Side-chain substitutions in a nanobody designed against a Mesonia DUF1232 protein

The target was a DUF1232 domain-containing protein from Mesonia.

Target sequence: MNFLEKLKHITEDFVKEKSQQVKSTDLDTTVQEADVIEEKISSSSVLDKYVEIVKVMISMLRDYKNGFYKKVPWFTIGAVVFSLLYILNPLDIVPDFIPVLGYIDDVTVLGFALKFIETDIHNYLDWKLDGE

Starting nanobody, numbered sequentially along the chain: DVQLVESGGGLVQAGGSLRLSCAASGFTLSDYLMYWGRQAPGKGREWVSGIFPSRGNTAYASSVKGRFTISRDNAKNTLYLQMNNLKPEDTALYYCARVDIEKLVSDSDDPEHWGQGTQVTVSS

In silico complex, binder last:
Amino acid sequence: MNFLEKLKHITEDFVKEKSQQVKSTDLDTTVQEADVIEEKISSSSVLDKYVEIVKVMISMLRDYKNGFYKKVPWFTIGAVVFSLLYILNPLDIVPDFIPVLGYIDDVTVLGFALKFIETDIHNYLDWKLDGE
Amino acid sequence: DVQLVESGGGLVQAGGSLRLSCAASGFTLSDYLMYWGRQAPGKGREWVSGIFPSRGNTAYASSVKGRFTISRDNAKNTLYLQMNNLKPEDTALYYCARVDIEKLVSDSDDPEHWGQGTQVTVSS
């Protein structure tokens, strides 16, 4: 298995595992820290291209938390919450990192999270635009 | 155009040190996952060390951990590999590579760009 295949496999498993461990208190924290998360993304030369999709992710979390949009699996909420909290505090959230590869960076975590939730984000946008 | 040019290889005695350089052009080095790999004669390619974009966290293969240090100089757009306590088994062609994370995530063709490499030979 070459390096890229190993990185991909490890990151996918990591994101899936951590997404399943997300709790409702993590959702609350993410919504509360939304402005800090957006600021970190906007000020990063690597992450700033994701600002618009991150705003959509935060919008979905708010609509989920408030009960306005529930047609989404908890795994998807978990993936959104995990990836956004990882941007905020990667060292505090990831006690089990891969020793050979060190810490997986926030760009890589966000990318794979978005891959897993792509359909659900599109469904949310369709709902949001029709319900506006 | 994306280019990666390695230098700093050579012949060194076991226990010695070398610093490899990888001059990058056509892109901002700190925006990408960068890594060093090596290929010994008659062996497959082996990943050695990587440095992640933005925050610059680093990772090392177990065979080099504690002996090699990856770093980058963003002002010079150059990646480095400081190699200490070299062993004959470190003899290889060393190359740097750039990884486009978005292409890797999307399973796109060609997520990597490689340099041509610099030879390191460690004599016993």
């Amino acid at each position: 298995m070459n390096f890229l295949e190993k990185l991909k496999h490890i990151t996918e498993d990591f994101v899936k595992e951590k997404s399943q461990q997300v709790k409702s208190t993590d959702l609350d924290t993410t919504v509360q820290e939304a402005d800090v998360i957006e600021e970190k993304i906007s000020s990063s030369s690597v992450l700033d291209k994701y600002v618009e999709i991150v705003k959509v992710m935060i919008s979905m979390l708010r609509d989920y938390k408030n009960g306005f949009y529930k047609k989404v699996p908890w795994f998807t909420i978990g993936a959104v919450v995990f990836s956004l909290l990882y941007i905020l505090n990667p060292l505090d959230i990831v006690p089990d990192f891969i020793p050979v590869l060190g810490y997986i960076d926030d760009v890589t975590v966000l990318g794979f999270a978005l891959k897993f939730i792509e359909t659900d984000i599109h469904n949310y946008l369709d709902w949001k635009l029709d319900g506006e | 155009d994306v280019q990666l040019v390695e230098s700093g290889g050579g012949l060194v005695q076991a226990g010695g040190s070398l610093r490899l350089s990888c001059a990058a052009s056509g892109f901002t080095l700190s925006d990408y996952l960068m890594y060093w790999g090596r290929q010994a004669p008659g062996k497959g390619r082996e990943w050695v060390s990587g440095i992640f974009p933005s925050r610059g966290n680093t990772a090392y293969a177990s065979s080099v951990k504690g002996r090699f240090t990856i770093s980058r100089d963003n002002a010079k757009n150059t990646l480095y590999l400081q190699m200490n306590n070299l062993k004959p088994e470190d003899t290889a062609l060393y190359y740097c590579a750039r990884v486009d994370i978005e292409k890797l995530v999307s399973d796109s063709d060609d997520p990597e760009h490689w340099g041509q490499g610099t030879q390191v030979t460690v004599s016993s």

Nothing was measured in the laboratory: the structures were predicted, and every effect was judged from the computed interface.

The first candidate carried glutamate in place of Leu104 in the nanobody's CDR3 and was expected to reduce affinity sharply. The leucine had rested against target Leu4 and Leu7, whereas the variant could not be placed reliably on the target. A charge was probably costly to bury beside these nonpolar helix residues, and the starting design was retained.

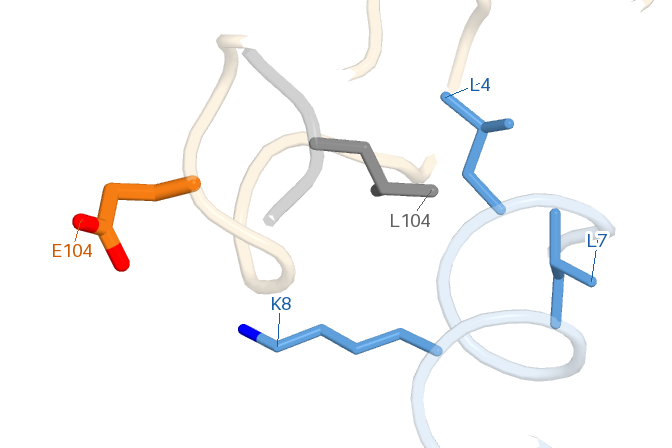
Glutamate (orange) in place of Leu104 (gray), laid onto the earlier design's pose, with target Leu4, Leu7 and Lys8 in blue. In every panel, a dashed line is a polar contact in that particular model; the text counts only contacts that most of the models share.

Valine in place of Ser54 in CDR2, together with tryptophan in place of Pro111 in CDR3, was also expected to reduce affinity greatly. Ser54 had touched target Val46, and Pro111 target Leu4, but the variant had no dependable binding mode. The bulky tryptophan may have crowded the interface, although neither substitution was tested alone.

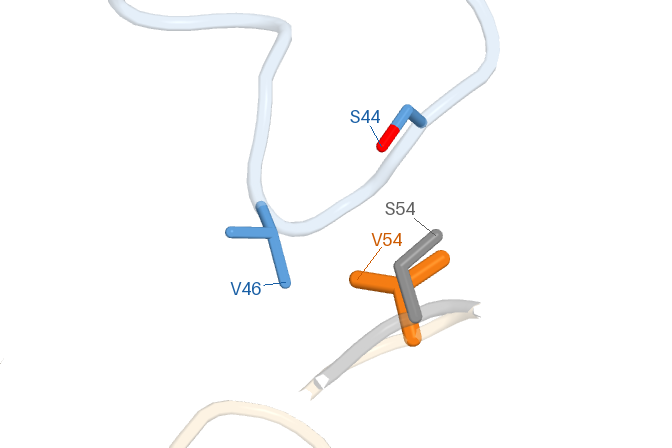
Valine in place of Ser54, with target Ser44 and Val46.

With methionine in place of Phe52 in CDR2, affinity was expected to fall. Both side chains lay against target Asp105, but neighbouring Pro53 lost its contact with target Val46, and binder Arg55 lost its hydrogen bond to the backbone of target Ile87 and its salt bridge with Asp106. The rigid ring may have held the loop in position better than flexible methionine.

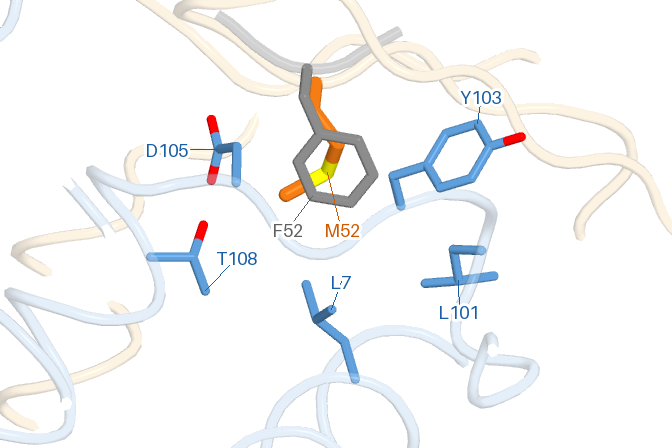
Methionine in place of Phe52, with target Leu7, Tyr103, Asp105 and Thr108.

Tyrosine in place of Glu112 in CDR3 brought a large expected reduction in affinity. The glutamate had packed against target Leu4, and no convincing complex was obtained with tyrosine. That lone contact did not explain so large an effect.

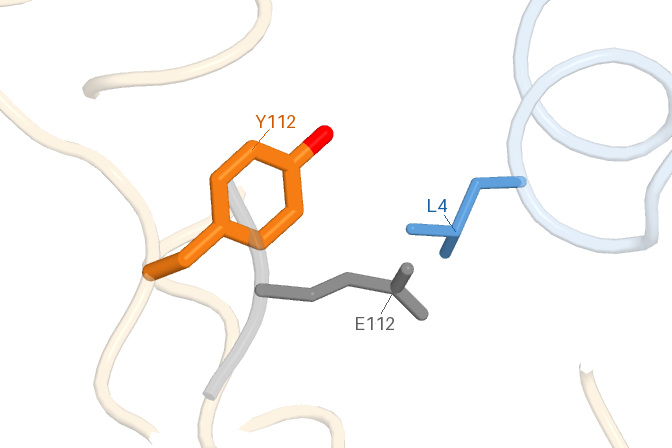
Tyrosine in place of Glu112, beside target Leu4.

The next candidate, with glutamine in place of Glu102 in CDR3, was expected to leave affinity essentially unchanged. The neutral amide gave up the salt bridge with target Lys49, but kept the hydrogen bond to target Tyr50 and also packed against that residue. The charge therefore seemed dispensable, although with nothing gained the glutamate stayed.

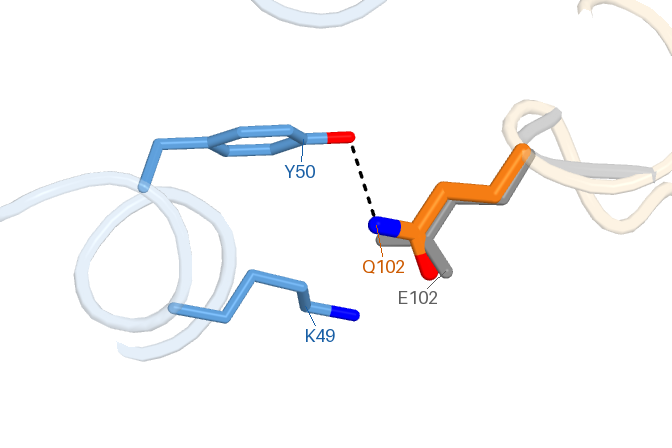
Glutamine in place of Glu102, with target Lys49 and Tyr50.

Arginine in place of Leu33 in CDR1 was expected to reduce affinity severely. Leucine had contacted target Phe3, and with arginine the nanobody's position became uncertain. A long, charged side chain probably suited this hydrophobic patch poorly.

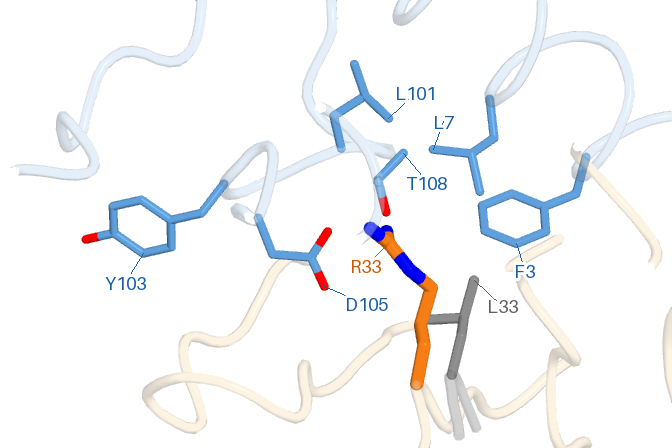
Arginine in place of Leu33, with target Phe3, Leu7, Tyr103 and Asp105.

Another CDR1 candidate combined valine in place of Leu33 with leucine in place of Tyr35, and its expected affinity was much reduced. Both original residues had leaned on target Phe3, and the new pair yielded no trustworthy arrangement of the two proteins. As both replacements were nonpolar, reach and shape apparently mattered too, though the loss could not be assigned to either one.

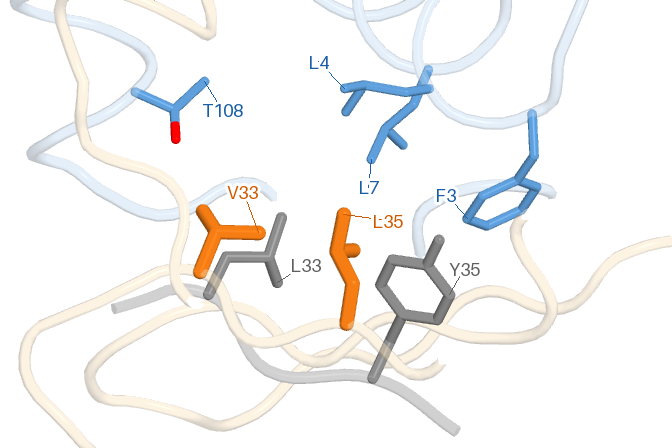
Valine in place of Leu33 and leucine in place of Tyr35, with target Phe3, Leu4, Leu7 and Thr108.

Lysine in place of Ala59 in CDR2 was expected to reduce affinity. It preserved alanine's contact with target Leu101, added a hydrogen bond to that residue's backbone and reached target Tyr103. These extra contacts did not account for the result; the cost of confining and partly burying a lysine may have outweighed them.

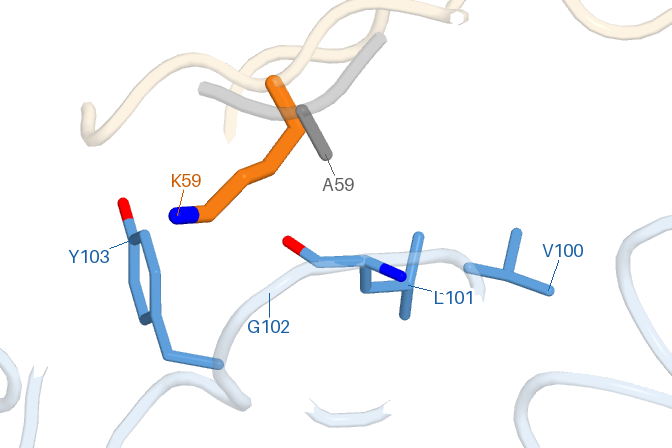
Lysine in place of Ala59, with target Val100, Leu101, Gly102 and Tyr103.

Leucine in place of Val99 in CDR3 likewise lowered the expected affinity. Each residue packed against target Leu4, so the contacts offered no explanation. The shorter valine may simply have fitted the base of the loop better.

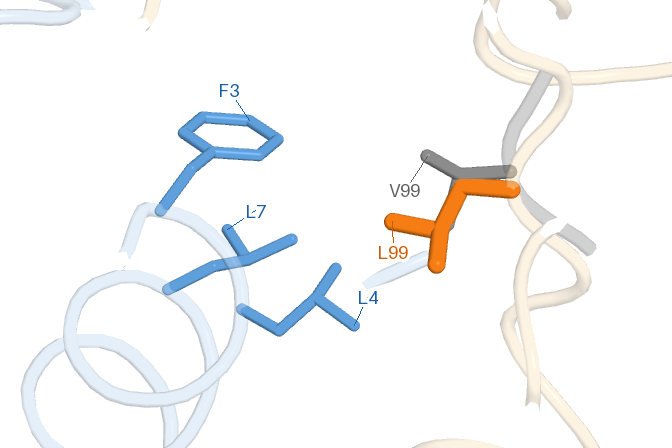
Leucine in place of Val99, with target Phe3, Leu4 and Leu7.

For glutamine in place of Val105 in CDR3, the expectation was reduced affinity. Valine had sat against target Gly111, Phe112 and Lys115, with a hydrogen bond from its backbone to Lys115, while the variant found no well-defined position. A compact nonpolar group probably suited the helix surface around the glycine better than a long polar one. The starting nanobody remained the best design so far.

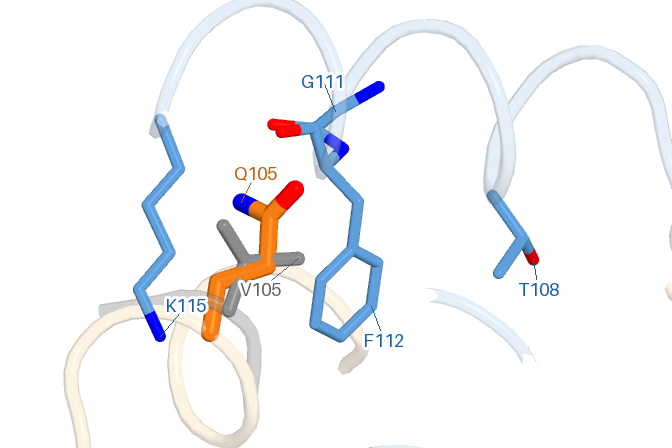
Glutamine in place of Val105, with target Thr108, Gly111, Phe112 and Lys115.

Alanine in place of Pro111 in CDR3 was expected to enhance affinity. Proline had touched target Leu4, whereas alanine made no persistent target contact, and elsewhere in the loop binder Ile101 now met target Val107. The benefit may thus have been indirect, with removal of the proline ring letting CDR3 settle differently. This candidate became the best design so far.

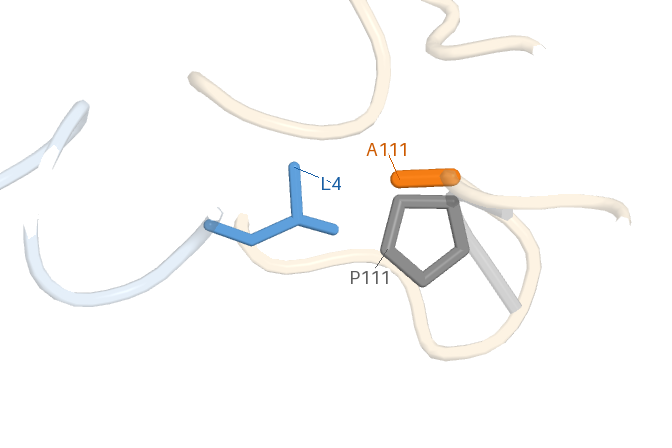
Alanine in place of Pro111, with target Leu4.

On that background, threonine in place of Ser54 in CDR2 was expected to enhance affinity greatly. Where serine had touched target Val46, threonine packed against target Leu47 and Asp106 and hydrogen-bonded to Asp105 through both its backbone and its side chain. Binder Arg55 gained a hydrogen bond to the backbone of target Tyr86, Ala59 reached target Tyr103, and Ile101 reached target Asp105. The gain came despite lost contacts between binder Leu33 and target Phe3 and between binder Leu104 and target Leu7.

Threonine keeps serine's hydroxyl and adds a methyl group, which probably improved packing while orienting the hydroxyl toward the aspartate. The valine tried earlier had a similar shape without the hydroxyl, but its accompanying tryptophan prevented a clean comparison. Thr54 was carried forward with Ala111.

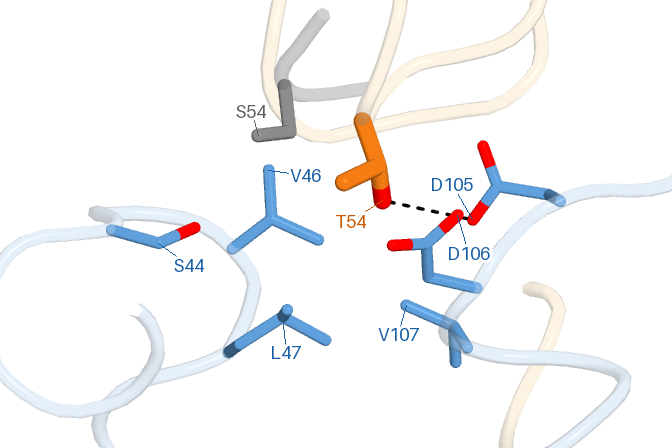
Threonine in place of Ser54, with target Val46, Leu47, Asp105 and Asp106.

Leucine in place of Asp31 in CDR1 and isoleucine in place of Val105 in CDR3 were together expected to reduce affinity markedly relative to the best design so far. Leu31 lost the aspartate's hydrogen bond to target Ser45 and only grazed Ser45 and Val46. Ile105 kept the backbone hydrogen bond to target Lys115 and the contacts with Gly111 and Phe112, but packed against Lys115 instead of Thr108. Binder Trp47, Phe52 and Pro53 lost contact with target Tyr103, Leu7 and Asp105, respectively, while binder Asn57 met target Tyr103 and binder Leu104 regained target Leu7. This pattern suggested a shift across the interface, attributable to either substitution or both, and neither was kept.

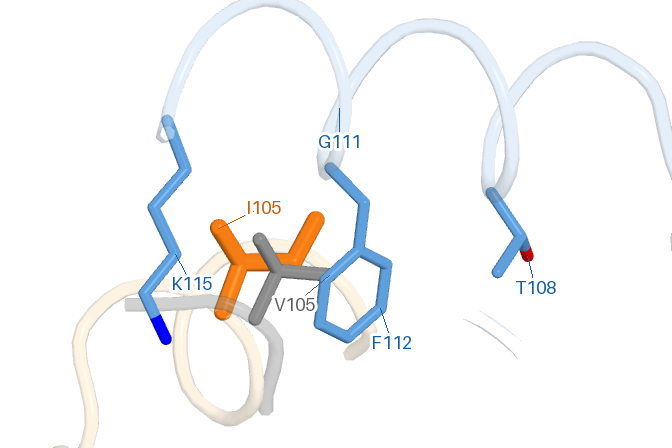
Isoleucine in place of Val105, with target Thr108, Gly111, Phe112 and Lys115.

Asparagine in place of Asp31 in CDR1, paired with leucine in place of Ile101 in CDR3, was expected to enhance affinity. Asn31 also gave up the hydrogen bond to target Ser45 and merely brushed Ser45 and Val46, so that bond did not appear essential. The binder's new Leu101 contacted target Asp105, Val107 and Thr108, just as isoleucine had. Its different branching may have fitted better, but the contacts did not explain the gain, and neither substitution could be credited alone. Both entered the best design so far.

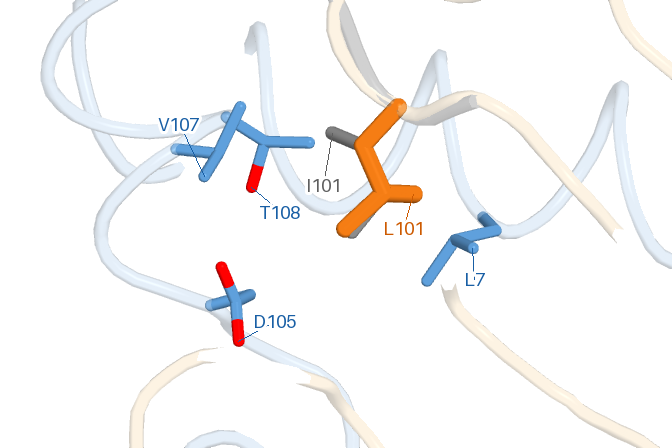
Leucine in place of Ile101, with target Leu7, Asp105, Val107 and Thr108.

With glycine in place of Ser30 in CDR1, expected affinity was reduced, and the serine was retained. Both residues made only glancing contact with target Val46, which left the loss unexplained, although glycine may have made the loop more flexible.

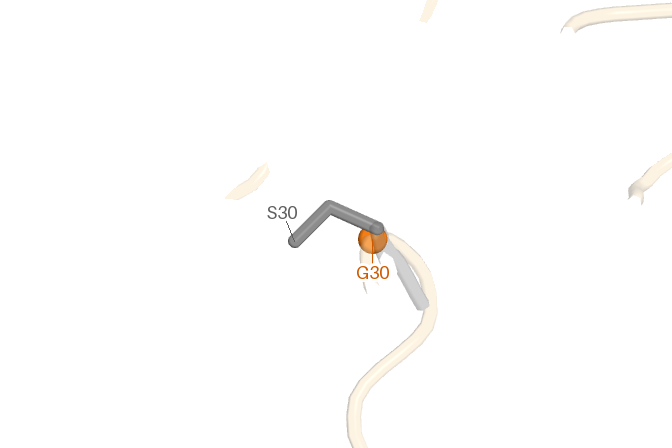
Glycine in place of Ser30, with no target residue near enough to be drawn.

The best design overall carried asparagine in place of Asp31, threonine in place of Ser54, leucine in place of Ile101 and alanine in place of Pro111. Together these were expected to enhance affinity greatly over the starting nanobody, and the interface was predicted with confidence.

Final sequence: DVQLVESGGGLVQAGGSLRLSCAASGFTLSNYLMYWGRQAPGKGREWVSGIFPTRGNTAYASSVKGRFTISRDNAKNTLYLQMNNLKPEDTALYYCARVDLEKLVSDSDDAEHWGQGTQVTVSS

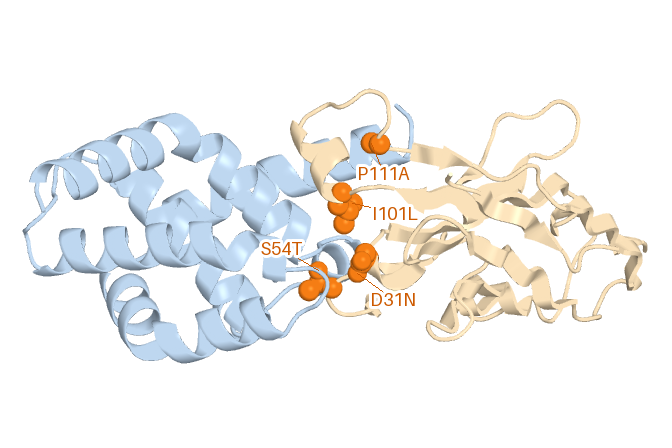
The whole final complex, with the target pale blue, the nanobody pale orange and the side chains that differ from the start shown as orange spheres.

For a binder to this target, the predictions favoured a close fit around target Asp105 and Asp106. In CDR2 this meant an aromatic ring at position 52, supported by Pro53, and a small, branched, hydroxyl-bearing threonine at 54, with Arg55 pairing with target Asp106 and bonding to the backbone of target Tyr86 and Ile87. In CDR3 they favoured aliphatic side chains along the target helix from Val107 to Phe112, with leucine at binder position 101 and compact valine at 105, as well as alanine over proline at 111. Binder Tyr35, Trp47, Val99 and Glu112 covered target Phe3 and Leu4, and binder Asp107 formed salt bridges with target Lys8 and Lys115. Binder position 102 accepted either glutamate or glutamine as a hydrogen-bond partner for target Tyr50.

The predictions disfavoured the charged replacements at binder positions 33, 59 and 104, the larger side chains tried at 99, 105 and 112, methionine at 52 and glycine at 30. Extra contacts alone did not ensure higher predicted affinity. The favoured designs made modest changes in shape that kept hydrophobic surfaces matched and placed a hydroxyl beside target Asp105.